Fitting a nanobody to a bacterial surface antigen domain

A surface that mixes oily and charged groups poses a chemical problem: a binder must cover the hydrocarbon without stranding polar atoms that would otherwise bond to water. One such site, made of helices, loops and strands, lies on a surface antigen domain-containing protein from Roseobacteraceae, whose sequence here may represent a single domain. The structures are computed, and every effect is a model's rating of the interface, unconfirmed by experiment.

Target: MRAKILLSAALLALPLMGSGEAQARSLGKILYDSGLSQSDLSAMEKAGSQLVEPLGQTGDARRWSNPASRSKGAVTLGRIDGNCAELVHRVSTVKRPEPATFRTWRCRTADGGWRVSPGPE

Starting nanobody: QVQLQESGGGLVQAGDSLRLSCAASGRSFGLYAMGWFRQAPGKEREFVAGINLIGNSTHYADFVKGRFTISRDNVKNTVYLQMNSLKPEDTAVYYCAARSTLLLIENPDEVDYWGQGTQVTVSS

Folding the sequences together gives this model.
């Protein structure tokens, strides 16, 4: 049963708890090292919200730029998994002109909003 | 989910300094913007200070006027409020607040999780 072996090899037990905390620590370091300002984060959040409010389709994208910081980026709607959607970011800043790629999750809350999350359970 | 516990409150004299701490337990502290709010008797809870999830951007209520400083330590999962030049009108219960967002917290309606509060009393 090759499919069963592949699912077992995905190490599902490891990602459930460890990946959420690792994602949180990794995201913080990526954002800090990139030199993104708060106005950059606000522009990035606005672009991401346009992909999930309302929820779009995998592959939908929004670009953003910030003339004050000269930062820019793109956010692409990735996996949709239950009440969660993955956003794939590519960003560049004056401090880090080579584009950095990272992923964030948004999960739908009981009130219908979408919040930053460690990902699906 | 995150659970928040404030400490460092107490009775001080006008002009004194005090440092509040808020220990966070639970998962994913690094995904939370953090803030401090306060509530004096008979008044609504009001914003004091906020800090983004990275710790590289802060925002303060106008009445702070440079007297208070918010900071965070993402290794210790703790947020701080350094309060200098305290005045009697700073007397209130101070609450730690958290929201999972890339944005800053400014309004109580935005808060996902509250601490229990710590009393600060400033006598003249």
């Amino acid at each position: 049963m090759r499919a069963k072996i592949l699912l077992s090899a995905a190490l599902l037990a490891l990602p459930l708890m460890g990946s959420g905390e690792a994602q949180a620590r990794s995201l913080g370091k990526i954002l800090y090292d990139s030199g993104l300002s708060q106005s950059d984060l606000s522009a990035m959040e606005k672009a991401g919200s346009q992909l999930v409010e309302p929820l779009g389709q995998t592959g939908d994208a929004r670009r953003w730029s910030n003339p004050a910081s000269r930062s820019k980026g793109a956010v692409t709607l990735g996996r949709i998994d239950g009440n969660c959607a993955e956003l794939v970011h590519r960003v560049s800043t004056v401090k880090r002109p080579e584009p950095a790629t990272f992923r964030t999750w948004r999960c739908r809350t009981a009130d219908g909003g979408w919040r930053v999350s460690p990902g699906p359970e | 989910q995150v659970q928040l516990q404030e400490s460092g409150g107490g009775l001080v004299q006008a002009g004194d300094s005090l440092r509040l701490s808020c220990a966070a337990s639970g998962r994913s502290f690094g995904l939370y913007a953090m803030g401090w709010f306060r509530q004096a008797p008979g008044k609504e809870r009001e914003f004091v200070a906020g800090i983004n999830l990275i710790g590289n951007s802060t925002h303060y209520a106008d009445f702070v006027k440079g007297r208070f400083t918010i900071s965070r330590d993402n290794v210790k999962n703790t947020v701080y409020l350094q309060m200098n030049s305290l005045k009697p009108e700073d007397t209130a219960v101070y609450y730690c607040a958290a929201r999972s967002t890339l944005l800053l917290i400014e309004n109580p309606d935005e808060v996902d999780y509250w601490g229990q509060g710590t009393q600060v009393t400033v006598s003249s």

Residues are numbered sequentially along each chain, not by an antibody scheme. All mutations are in the nanobody, which meets the target through its loops CDR1, CDR2 and CDR3. Each mutant is made from, and compared with, the best design so far, called the parent.

1. S28->G in CDR1 is predicted to be harmless, though no improvement. Serine's side chain hydrogen-bonds to target E21 and rests against target P118. Glycine keeps only a backbone bond to E21, but binder R27 takes up contact with P118, perhaps compensating. The parent stays.

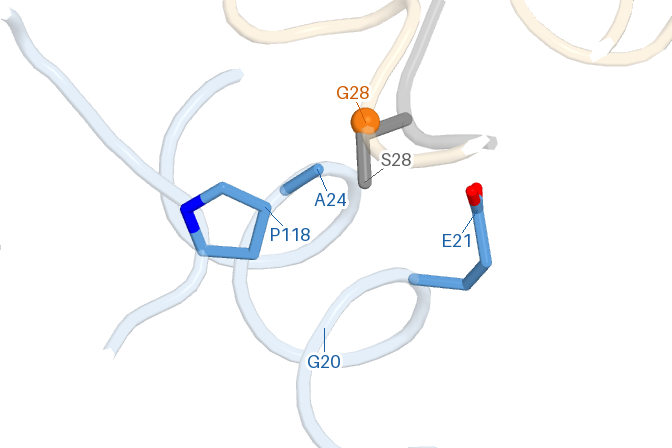
S28->G near target E21 and P118, with the old side chain gray, the new one orange and target residues blue. Only one of the repeated predictions is pictured each time, with dashes for its possible hydrogen bonds; a bond that most other predictions lack is treated as absent in the text.

2. Together, L31->F in CDR1 and S57->K in CDR2 are expected to hurt. Phenylalanine keeps leucine's contacts with target A24 and V116 through P118, and adds Q23. Lysine only grazes target Q38, against which serine packed, and binder L104 loses Q38 too. That loss may matter, but neither mutation can be blamed alone, and both are dropped.

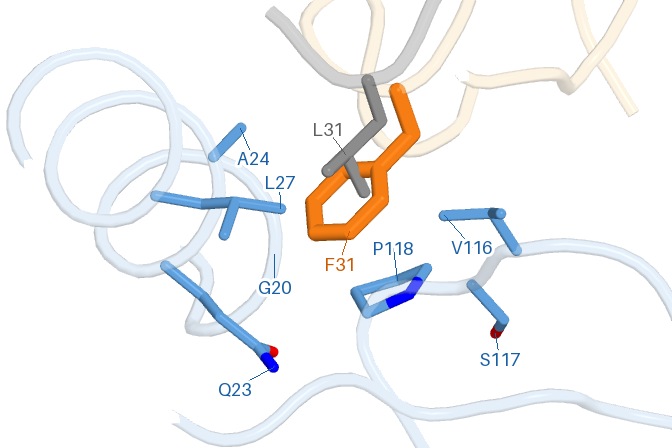
L31->F with target Q23, A24, V116, S117 and P118.

3. N52->Y in CDR2 is computed to be highly unfavorable. Asparagine hydrogen-bonds to target Q38, whereas the mutant cannot be placed on the target with confidence. The ring may be too bulky here, so asparagine stays.

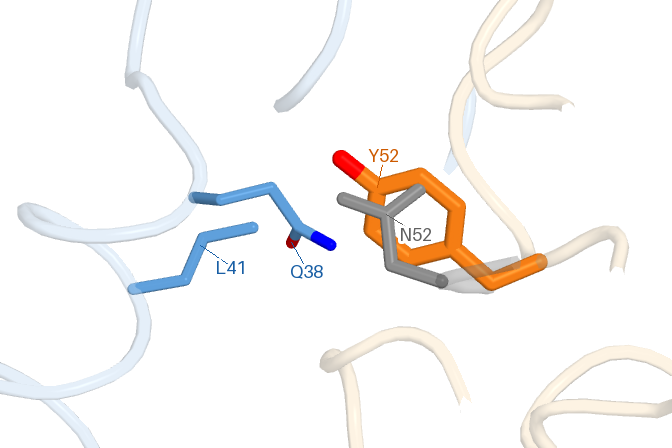
N52->Y beside target Q38 and L41.

4. The CDR2 double mutant I54->P, N56->Y is predicted to bind better. The nanobody shifts, and position 54 moves from target L31 and Y32 to A24 and R25. Tyrosine keeps asparagine's hydrogen bond to the backbone of target L36 and lies against target G28, L31, Y32 and L41. Binder L53 settles onto target A24, L27 and G28, while several contacts with Q38 disappear. Covering this largely nonpolar helix face plausibly outweighs those losses. The pair enters the parent.

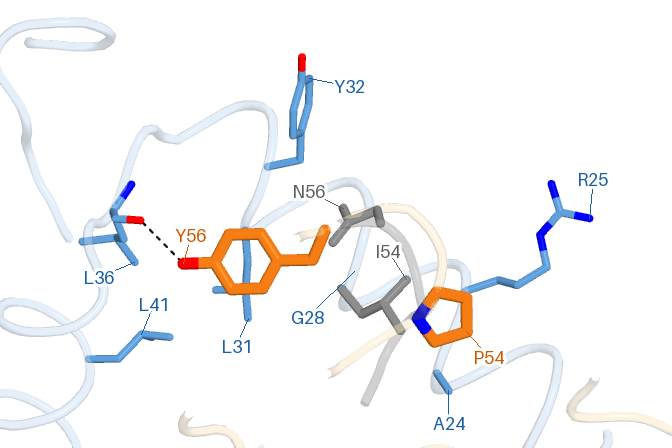
I54->P and N56->Y near target A24, R25, L31, Y32 and L36, with the old binder laid onto the new pose.

5. Combining L53->K in CDR2 with T101->A in CDR3 is expected to hurt badly, and no reliable pose emerges. Leucine covered target A24, L27 and G28, while threonine only brushed target E45 and V116. A charge on the nonpolar patch is the likelier cause, though the pair does not isolate it. Neither is kept.

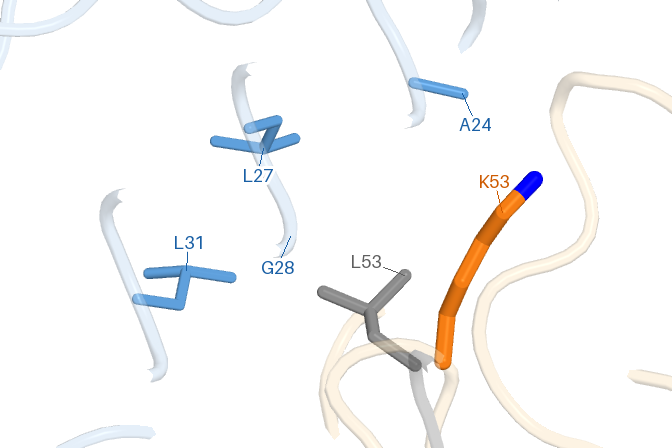
L53->K against target A24, L27, G28 and L31.

6. The reversion Y56->N is about level with the parent by the score. Asparagine touches less of the helix but retains target Y32 and the bond to the L36 backbone, and binder N52 regains target Q38. Since this mutant differs from the start only by proline 54, the proline appears sufficient for the earlier gain. The parent keeps its tyrosine.

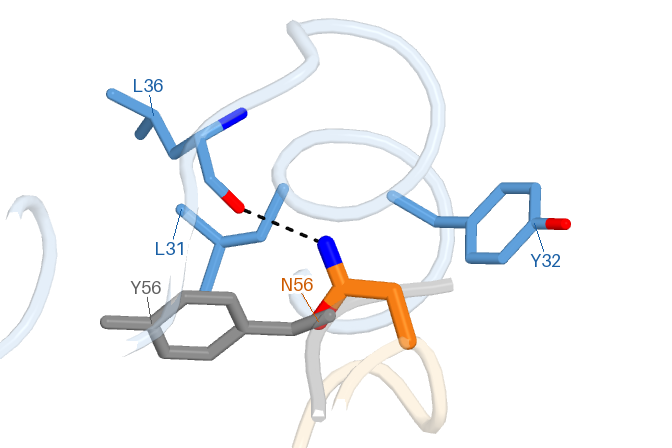
Y56->N near target L31, Y32 and L36, with the old binder laid onto the new pose.

7. Y32->F in CDR1 with Y56->H in CDR2 is predicted to be harmful. Neither ring at binder position 32 makes steady contact. Histidine still meets target L31 and Y32 but loses G28, L41 and the bond to L36. The missing bond is a plausible cause, although the other mutation may contribute. Both are discarded.

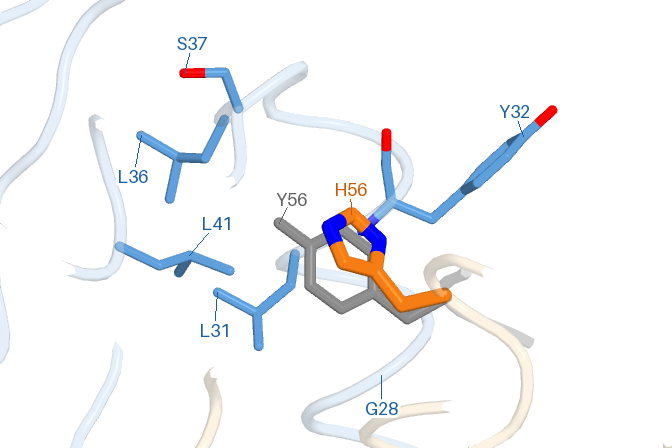
Y56->H with target G28, L31, Y32, L36 and L41.

8. The mutant carrying P54->I and Y56->D is inferior by the score. The pose shifts, restoring the original contacts of isoleucine with target L31 and Y32 and of the binder with Q38. Binder L53 leaves the helix, and aspartate scarcely reaches target L36. Losing the proline, the backbone bond or both could account for the decline. The parent stands.

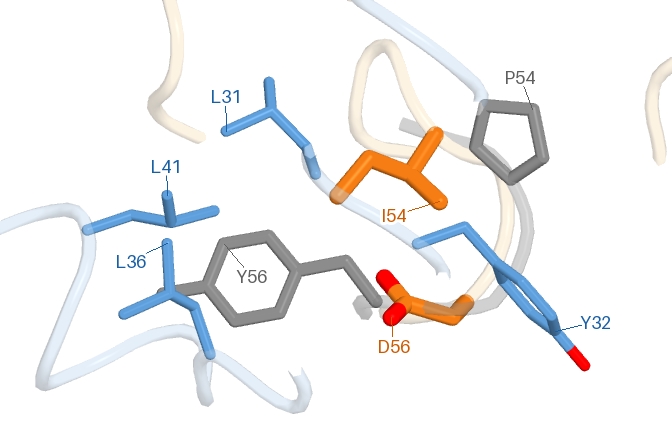
P54->I and Y56->D near target L31, Y32, L36 and L41, with the old binder laid onto the new pose.

9. S100->R in CDR3 is computed to be favorable. In the parent, serine touches and hydrogen-bonds to target R115. Arginine lies against R115 despite their like charges and bonds to the backbone of target V116, which may anchor the loop to this strand. The backbones of binder F29 and G30 also gain bonds to target E21. Arginine is carried forward.

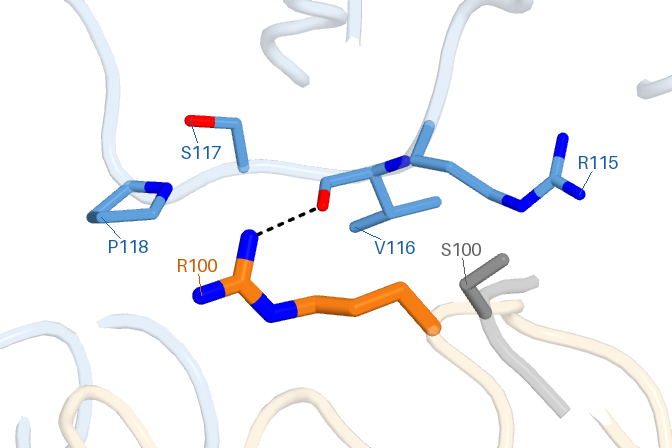
S100->R beside target R115, V116, S117 and P118.

10. With Y56->M, the nanobody is predicted to bind worse. Methionine touches target L31 and L41 but gives up G28, Y32 and the bond to L36. Tyrosine and asparagine both make that bond, while histidine, aspartate and methionine do not, suggesting that it matters more than nonpolar bulk. Tyrosine remains.

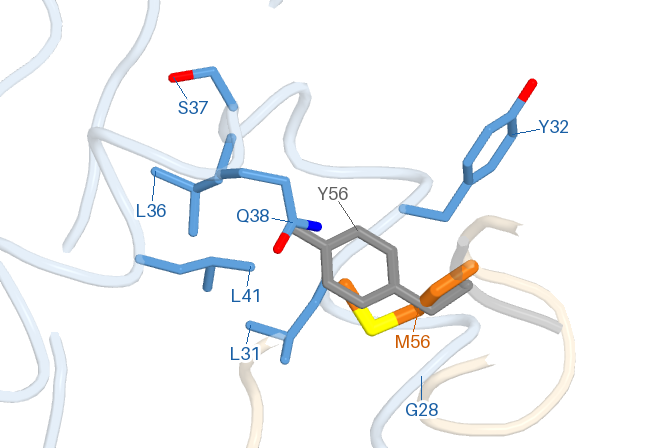
Y56->M among target G28, L31, Y32, L36 and L41.

11. S28->G, made again in the current parent, is expected to help. Serine now only packs against target P118, so it has no hydrogen bond to lose. Glycine largely releases P118, and binder R27 moves onto it and bonds to the backbone of target G119 and P120, although binder F29 and G30 lose E21. Glycine's flexibility may permit this exchange. The mutation is retained, showing that a once neutral change can depend on its background.

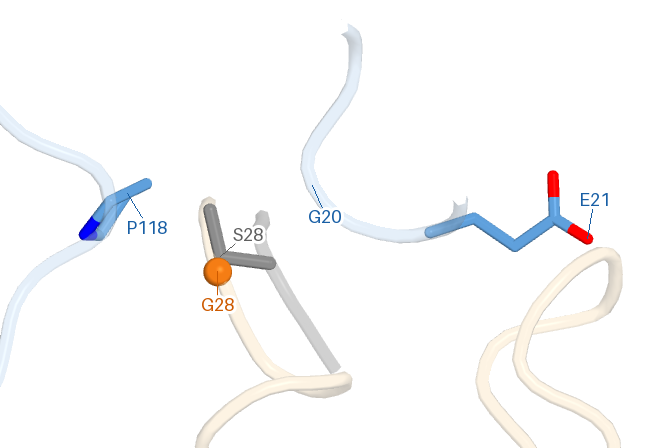
S28->G near target G20, E21 and P118.

12. D109->S in CDR3 makes little predicted difference. Neither side chain holds a steady contact with the target. Binder R99 comes near the like-charged target R115, without evident cost. The parent is unchanged.

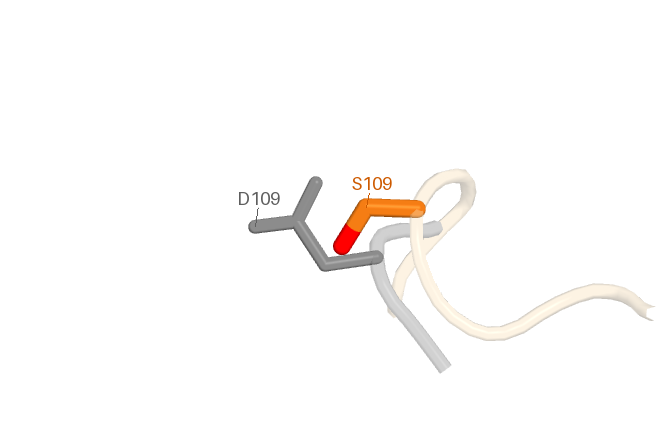
D109->S, with no target residue close enough to be drawn.

13. Y32->K in CDR1 is predicted to be very harmful. Binder Y32 by now rests on target V116, and with lysine the model finds no convincing complex. A flexible, charged chain is probably a poor substitute for a ring against valine. Tyrosine is kept.

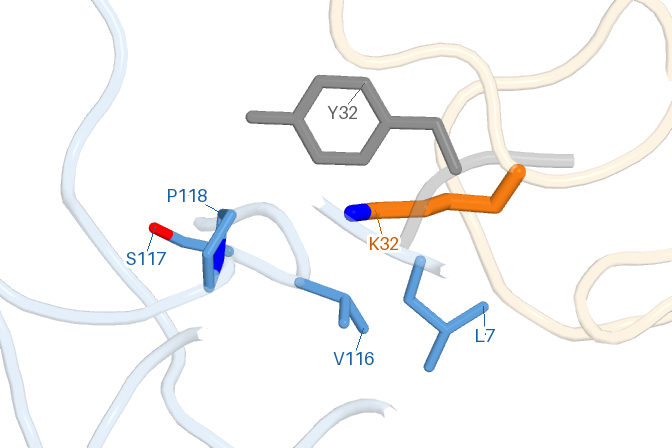
Y32->K near target V116, S117 and P118.

14. L102->I in CDR3 is far inferior by the score. Leucine packs against target L27 and V116, whereas isoleucine meets target L31, L41 and E45 instead. Binder R27 also loses its hold on target P118 through P120. Branching next to the backbone may redirect the side chain and disturb the wider fit. The mutant is set aside.

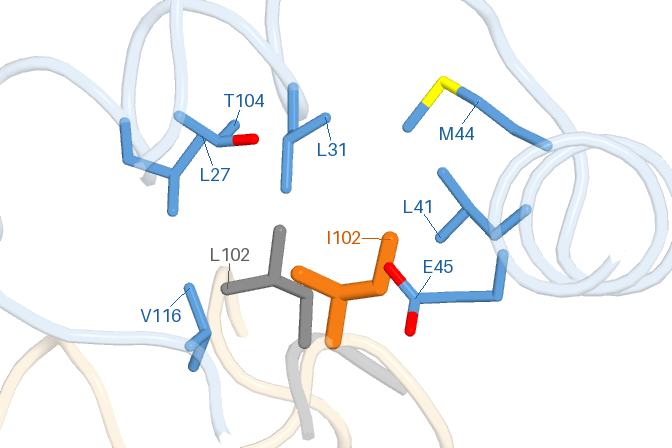
L102->I among target L27, L31, L41, E45 and V116.

15. L102->Q is computed to be unfavorable. Glutamine touches the same target L27 and V116 as leucine, so lost contacts do not explain the result. A polar amide presumably pays to shed water between these hydrocarbon side chains. Leucine stays.

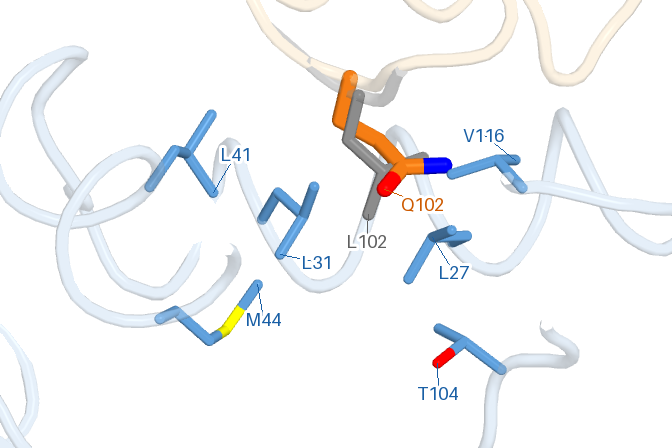
L102->Q with target L27 and V116.

16. R100->A in CDR3 is expected to hurt. Alanine still touches target R115 but lacks the bond to the V116 backbone, and binder L102 slips off target L27. This fits the proposed anchoring role of arginine, which is retained.

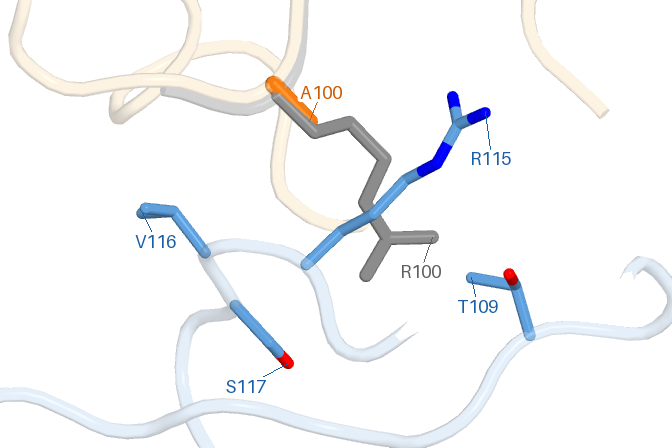
R100->A beside target R115 and V116.

The best design is mutant 11, which carries S28->G, I54->P, N56->Y and S100->R. It is predicted to bind far better than the start, with a confidently modelled interface.

Final nanobody: QVQLQESGGGLVQAGDSLRLSCAASGRGFGLYAMGWFRQAPGKEREFVAGINLPGYSTHYADFVKGRFTISRDNVKNTVYLQMNSLKPEDTAVYYCAARRTLLLIENPDEVDYWGQGTQVTVSS

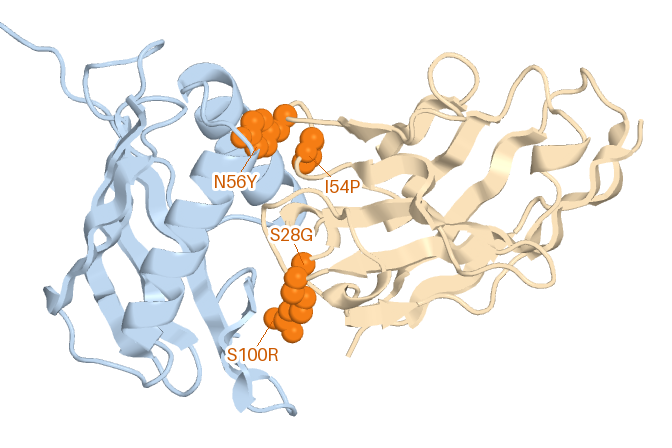
The final complex, with the target pale blue, the binder pale orange and side chains that differ from the start as orange spheres.

The predictions favor a nonpolar center with hydrogen bonds to the target's backbone around it. In the binder, L53 covers the helix from target A24 to L31, with proline beside it at 54. Leucine at 102 fits against target L27 and V116, and tyrosine at 32 also covers V116. Position 56 needs a side chain that bonds to the L36 backbone, as tyrosine and asparagine do. Arginine suits position 100, bonding to the V116 backbone, and glycine at 28 appears to let R27 grip the target's tail, where it also forms a salt bridge with E121.

The predictions disfavor a polar or beta-branched side chain at binder position 102, lysine at 32 and probably at 53, methionine at 56, alanine at 100 and, at least in the starting pose, a bulky ring at 52.